A minibinder against ribosomal protein bS18

A methionine sits near the end of a helix in our target, just before a loop of alanine, leucines and proline. That greasy stretch, flanked by charged side chains, was the binding site on small ribosomal subunit protein bS18 from Frankiaceae.

The target was: MTNRQRRPVKNPRKKPDILIERGITYVDYKDTALLRMFISDRGKIRSRRVTGLTPKQHREIARAIKNAREMALLPYSTRPR

The 76-residue starting minibinder was: PEEYYGMSAEELLRALREFLRKKMPENEELYEAYLEVFKKHNLSAEEIRLQLERLMSMKSEEERRRFIERFIRMFQ

Modelled complex:
Amino acid sequence: MTNRQRRPVKNPRKKPDILIERGITYVDYKDTALLRMFISDRGKIRSRRVTGLTPKQHREIARAIKNAREMALLPYSTRPR
Amino acid sequence: PEEYYGMSAEELLRALREFLRKKMPENEELYEAYLEVFKKHNLSAEEIRLQLERLMSMKSEEERRRFIERFIRMFQ
Repeated sequence: MTNRQRRPVKNPRKKPDILIERGITYVDYKDTALLRMFISDRGKIRSRRVTGLTPKQHREIARAIKNAREMALLPYSTRPR
Repeated sequence: PEEYYGMSAEELLRALREFLRKKMPENEELYEAYLEVFKKHNLSAEEIRLQLERLMSMKSEEERRRFIERFIRMFQ
């Protein structure tokens, strides 16, 4: 049984999907300029509300950012002092 | 460390090469290939600094070698 209840979307103003808006079909974690579009100044991954990404796209972006951080191409998030 | 914070990309590359020369003296071919990736792909000063800081945080030559080899493969 795979009948999941759908919840209505209560956000009447959709943010444009940044990947679609820019015509990007492949997320390369080596492309740090692209990935920086999805992180804040403090290095945190921006929420889907801000980026307009689907859940799948968001997971792909998060994975790419994680890979870039592991290879020291992007910083980890900084904490307030 | 703050010492690297204001360095240019060129200065950071020199610091990184010198660090690798000291820490990986028998691996010159490897770390020179690593540094060529930086030039070919035009890494920014921030990216070079992150690389240097990461390599400085590692505890062994083997750990550094593995990281560098992985990095080179990913830009192939």

The structures were models, and their effects on binding were computed rather than measured. Each variant was built on the running best and compared with it. Edits always refer to the binder, whose third and fourth helices faced the site.

We begin with p.Met74Phe, in helix 4. The methionine lay against target Tyr29 and Met71, with its backbone hydrogen-bonded to target Lys30. Versus the starting design, this variant was probably the stronger binder, and it became the running best. The ring packed on target Tyr29, Lys30, Met71 and Leu73, and binder Leu43 reached that leucine too. Broader nonpolar contact may have outweighed losing the backbone bond and a salt bridge between binder Arg70 and target Glu70.

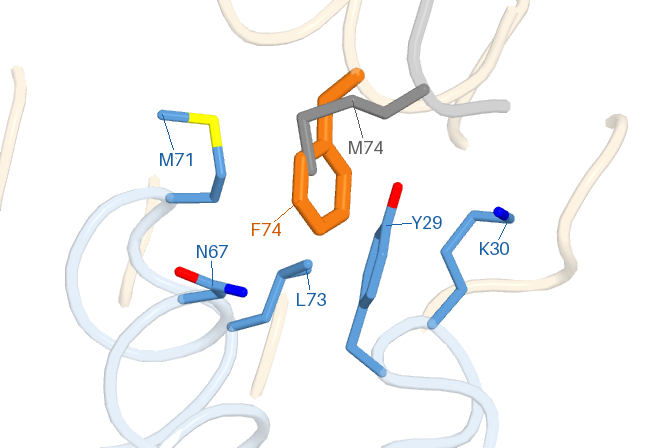
The p.Met74Phe edit near target Tyr29, Lys30, Met71 and Leu73, with the old side chain gray, the new one orange and target residues blue. The close-ups each come from a single predicted structure, whose polar contacts are dashed; some don't hold up in repeat predictions, and the text doesn't count them.

Next, p.Glu46Gln changed a helix 3 residue salt-bridged to target Arg36, while p.Phe74Ala removed the new ring. The prediction was a gain in affinity, and both edits were carried forward. Gln46 only grazed target Arg36 and Pro75, and binder Leu43 lost its contact, but Ala74 recovered the backbone bond to target Lys30. These contacts did not readily explain the gain, and neither edit could be credited alone.

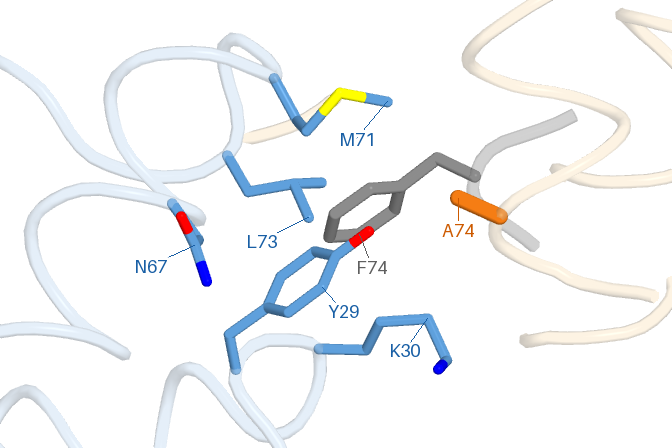
The p.Phe74Ala edit near target Tyr29, Lys30, Met71 and Leu73.

The edit p.Lys59Glu reversed a charge in a loop with no lasting target contact. Predicted binding was essentially unchanged, so lysine stayed. Glutamate found no partner either, which probably explained the indifference.

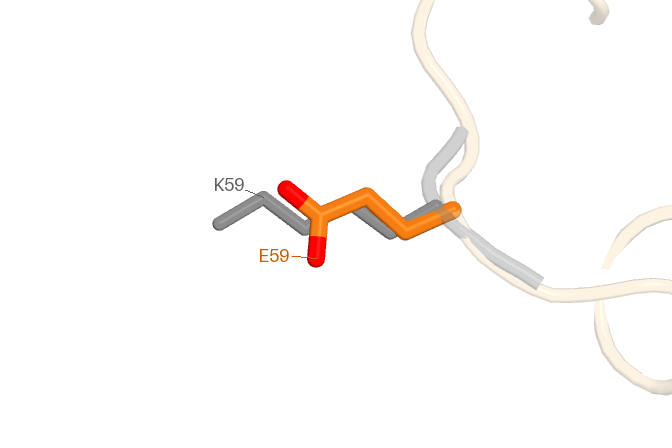
The p.Lys59Glu edit, with no target residue close enough to draw.

On helix 3 came p.Glu47Lys, p.Gln51Asn and p.Arg54Lys. Glu47 had hydrogen-bonded to target Thr32 and packed on it and Leu73. Gln51 had bonded to the target backbone at Met71 and Ala72, and Arg54 to that at Arg69 and Glu70, while resting on Ala72. All told, this variant was predicted to bind more strongly, and it became the running best. Lys47 kept the glutamate's contacts, Asn51 bonded to the backbone of target Ala72, and Lys54 to that of Glu70, both packing on Ala72. Shorter side chains at 51 and 54 may have fitted more snugly, though the edits were not separated.

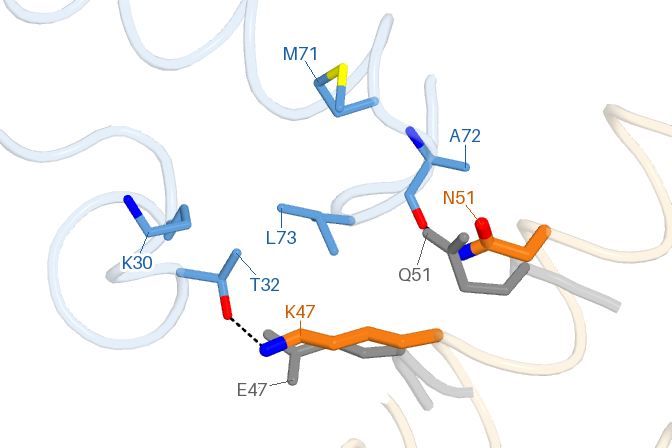
The p.Glu47Lys and p.Gln51Asn edits near target Thr32, Met71, Ala72 and Leu73.

Then p.Lys47Glu, p.Arg70Lys and p.Ala74Met altered the residues touching target Thr32 and Leu73, Met71, and Lys30, respectively. With these swapped in, the binder ended up far weaker in the prediction. Glu47 kept its hydrogen bond but stopped packing on target Thr32, and Lys70 still touched target Met71. Met74 traded the backbone bond for packing on target Tyr29, Lys30 and Met71. The blame could not be divided.

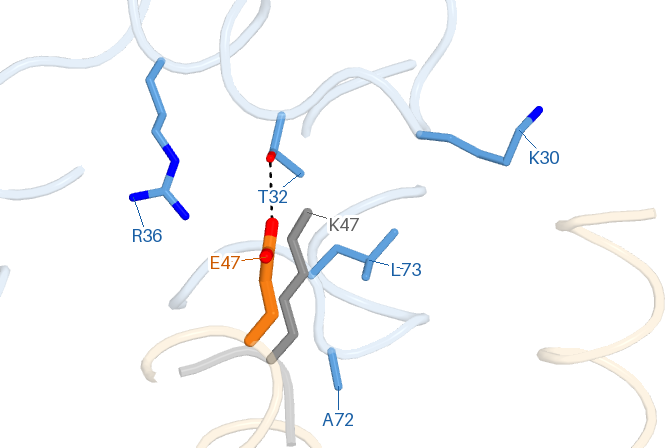
The p.Lys47Glu edit near target Lys30, Thr32, Arg36 and Leu73.

The combination p.Lys54Trp, p.Phe71Asn and p.Phe75Tyr replaced the lysine bonded to target Glu70 and the phenylalanines covering target Met71, Leu73 and Lys30. It greatly weakened predicted binding. No reliable complex emerged, but putting polar groups against a greasy patch was a plausible cause.

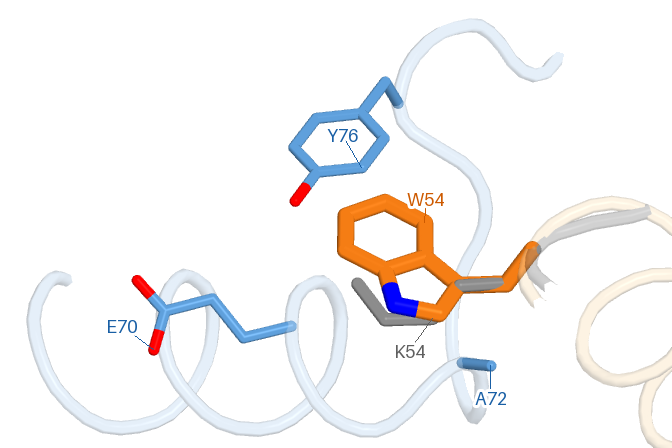
The p.Lys54Trp edit laid onto the earlier design's pose, near target Glu70, Ala72 and Tyr76.

With p.Leu50Val and p.Ala74Ser, the edits fell on the leucine lying across target Ala72, Leu74 and Pro75, and the alanine bonded to target Lys30. This variant was probably a much weaker binder. Both residues kept their partners, so the contacts gave no explanation. Valine and serine do favor helices less than leucine and alanine, which might have mattered.

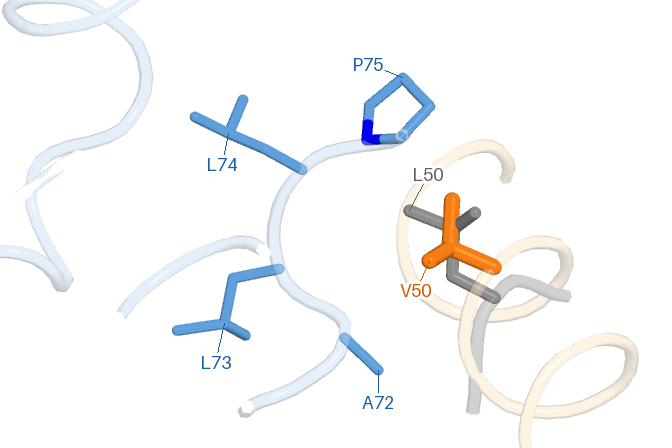
The p.Leu50Val edit near target Ala72, Leu73, Leu74 and Pro75.

In helix 2, p.Glu29Pro changed a residue with no persistent target contact. The models indicated roughly equal affinity, and glutamate was retained. Proline made no contact either, and any strain it put on the helix did not register in the outcome.

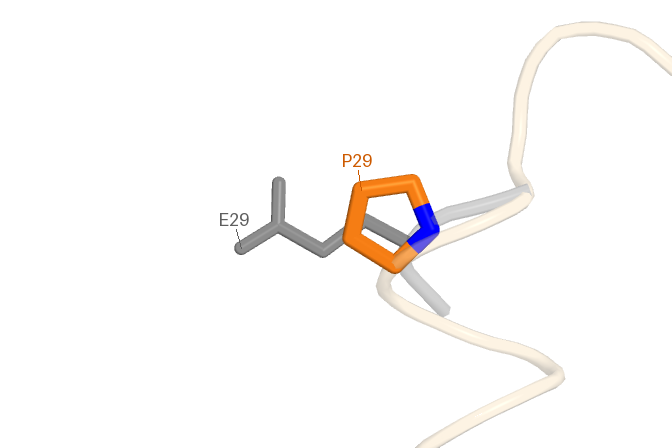
The p.Glu29Pro edit, with no target residue within drawing range.

The pair p.Phe67Trp and p.Ala74Lys enlarged helix 4 residues that touched target Met71 and Lys30. Carrying them, the binder was impaired in predicted binding. Trp67 reached target Met71 and Ala72, while Lys74 packed on target Tyr29 and Met71 and made a backbone bond with Tyr29. Meanwhile, binder Asn51 and Lys54 lost their packing on target Ala72, and Lys54 its bond to Glu70. Extra bulk on one helix may have dislodged the other.

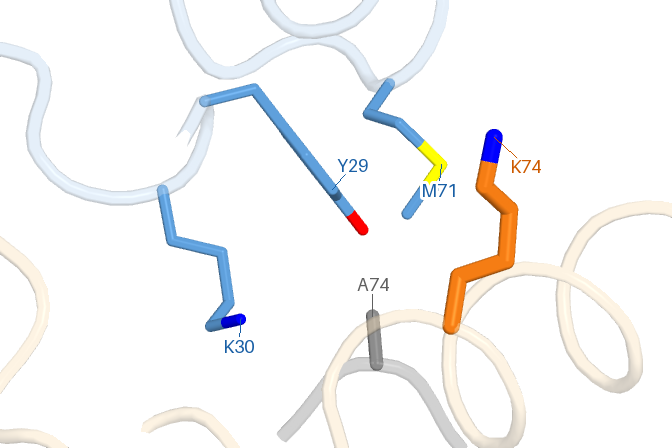
The p.Ala74Lys edit near target Tyr29, Lys30 and Met71.

Another variant joined p.Lys47Arg, p.Leu50Ala and p.Phe71Met, at residues that had met target Thr32 and Leu73, the Ala72 to Pro75 loop, and Met71 and Leu73. All told, it was expected to bind far more weakly. Its placement was uncertain, though losing both a leucine and an aromatic ring could have hollowed out the interface.

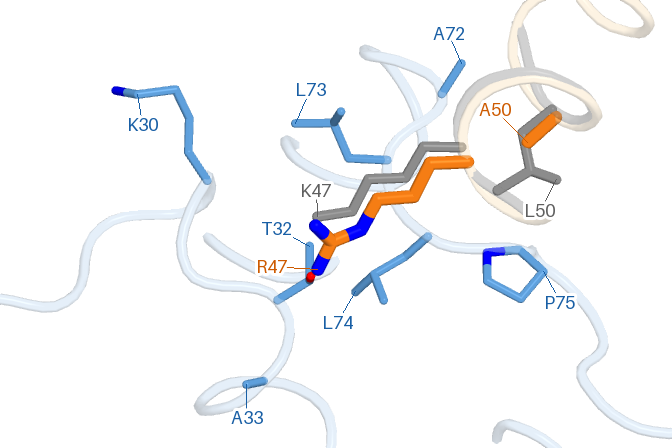
The p.Lys47Arg and p.Leu50Ala edits laid onto the earlier design's pose, near target Thr32, Ala72, Leu73, Leu74 and Pro75.

Near the amino terminus, p.Glu2Ala trimmed a loop residue that had no stable partner. The binder was predicted to end up binding much like the running best, which stood. Alanine likewise formed nothing lasting, so this position seemed peripheral.

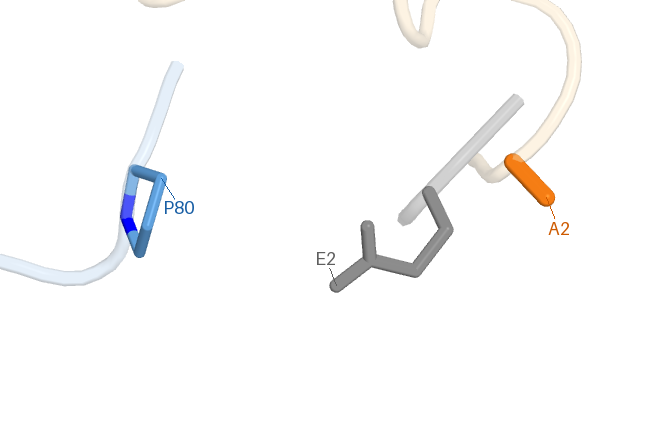
The p.Glu2Ala edit near target Pro80.

Then came p.Lys47Gln, p.Ala74Phe and p.Phe75Leu, where the old residues touched target Thr32, Lys30 and Leu73 between them. These edits sharply weakened computed binding. Gln47 bonded to target Thr32 and the Leu73 backbone, and Phe74 regained its earlier packing. However, Leu75 no longer reached target Lys30, and binder Asn51 stopped packing on target Ala72. Since phenylalanine at 74 had helped before, its value probably depended on its surroundings.

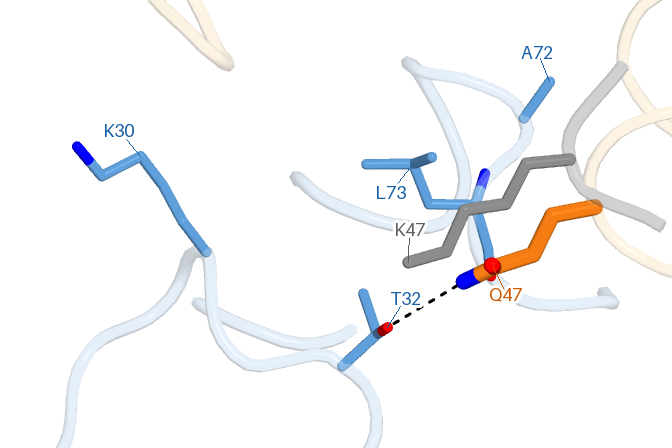
The p.Lys47Gln edit near target Lys30, Thr32, Ala72 and Leu73.

The edits p.Phe67Ala and p.Phe75Ile took away rings that lay on target Met71 and on target Lys30 and Leu73. This variant was probably much the weaker binder. The modelling gave no trustworthy arrangement, perhaps because the smaller side chains covered too little of the patch.

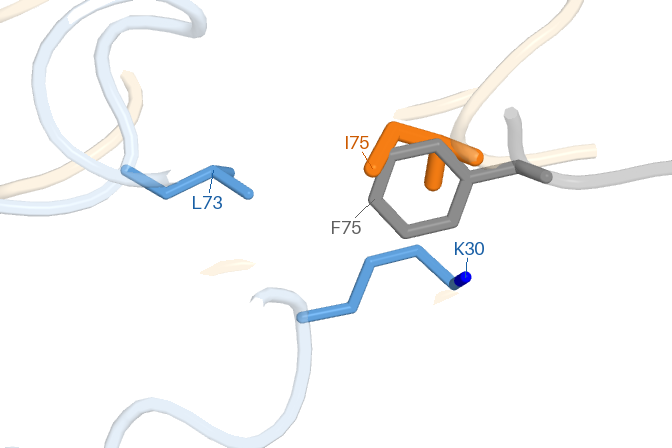
The p.Phe75Ile edit near target Lys30 and Leu73.

Next were p.Lys47Arg, p.Arg70Gly and p.Ala74Gly, at contacts with target Thr32 and Leu73, Met71, and Lys30. The forecast was a large loss in affinity. No dependable pose was found, and the flexible glycines may have loosened helix 4.

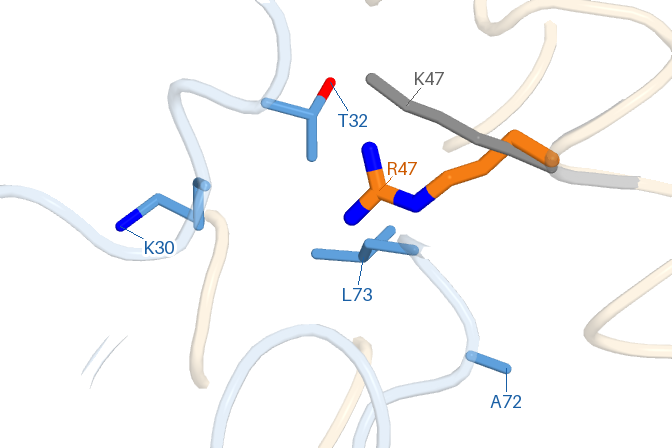
The p.Lys47Arg edit laid onto the earlier design's pose, near target Lys30, Thr32 and Leu73.

With p.Phe67Tyr and p.Phe71Trp, the rings on target Met71, the latter also on Leu73, were exchanged for other aromatics. Predicted binding was impaired. Both kept their packing partners and added hydrogen bonds to the target Met71 backbone, so the contacts alone did not explain it. Burying polar groups may have cost more than those bonds repaid.

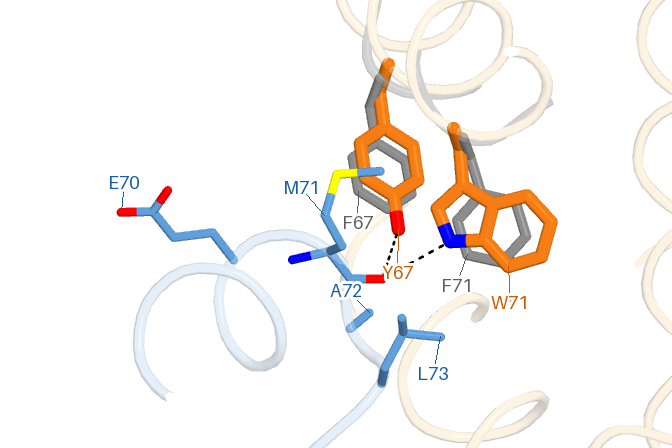
The p.Phe67Tyr and p.Phe71Trp edits near target Glu70, Met71, Ala72 and Leu73.

The edit p.Gln46Ile replaced a glutamine that, in the running best, hydrogen-bonded to target Arg36. This variant was computed to bind about the same, and glutamine stayed. Isoleucine made no regular contact, suggesting that the bond was worth little.

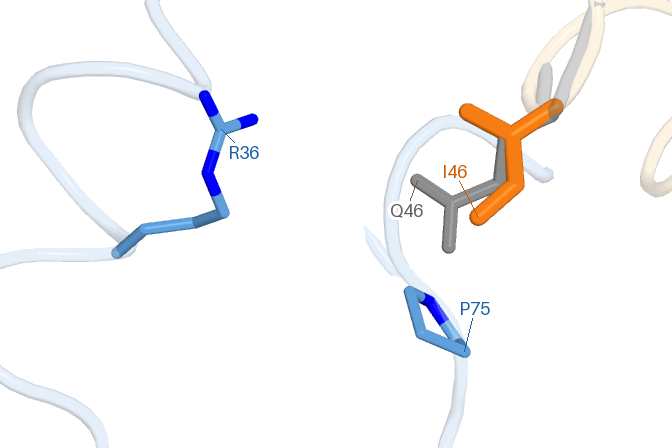
The p.Gln46Ile edit near target Arg36 and Pro75.

Tyrosines came in with p.Lys47Tyr and p.Ala74Tyr, replacing the lysine on target Thr32 and Leu73 and the alanine at target Lys30. The binder ended up far weaker by prediction. No credible complex was obtained, and crowding by the paired rings was one possible reason.

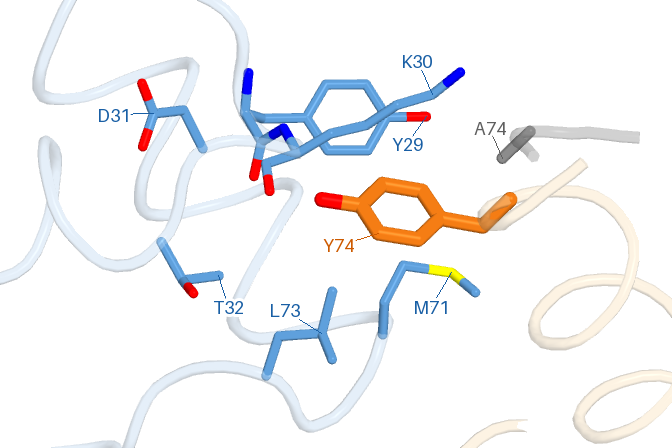
The p.Ala74Tyr edit near target Tyr29, Lys30, Thr32, Met71 and Leu73.

The set p.Leu50Phe, p.Arg70Tyr and p.Ala74Ile changed residues facing the target's Ala72 to Pro75 loop, Met71 and Lys30. It weakened predicted binding severely. The binder could not be placed with confidence, possibly because these bulkier shapes no longer fitted together.

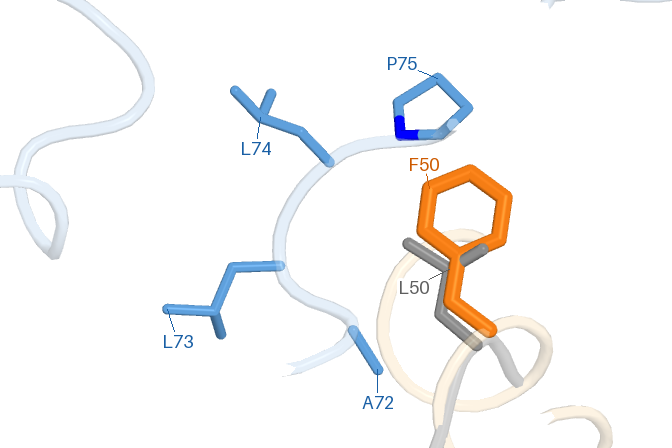
The p.Leu50Phe edit laid onto the earlier design's pose, near target Ala72, Leu73, Leu74 and Pro75.

The overall best therefore carried p.Glu46Gln, p.Glu47Lys, p.Gln51Asn, p.Arg54Lys and p.Met74Ala. Its interface was confidently modelled, and its predicted binding far exceeded the start's.

Its sequence was: PEEYYGMSAEELLRALREFLRKKMPENEELYEAYLEVFKKHNLSAQKIRLNLEKLMSMKSEEERRRFIERFIRAFQ

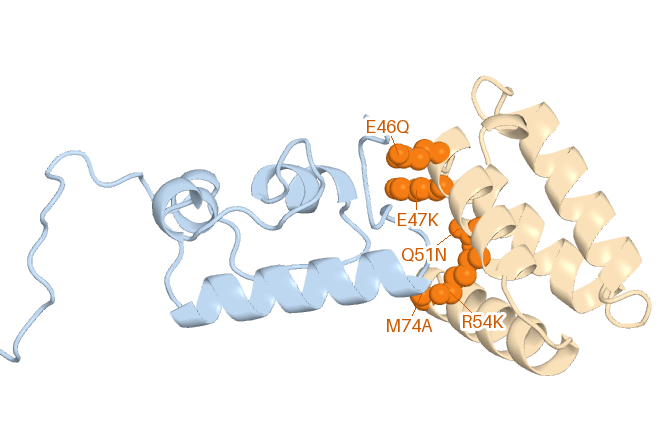
The whole final complex, with the target pale blue, the binder pale orange and side chains differing from the start as orange spheres.

So what did this target want? The predictions favored a nonpolar center, with binder Phe67, Phe71 and Phe75 over target Met71, Leu73 and Lys30, Arg70 leaning on that methionine, and Leu50 on the target's Ala72 to Pro75 loop. Around it, they favored binder Lys47 at target Thr32, Asn51 and Lys54 bonding to the backbone of target Ala72 and Glu70, and a small Ala74 with its backbone bonded to target Lys30. Binder positions 2, 29, 46 and 59 tolerated the edits tried. Most other edits came in groups, so the warnings are about combinations: the predictions went against shrinking, enlarging or adding polarity to the central side chains, and against glycines in helix 4, and extra contacts were no guarantee of a better design.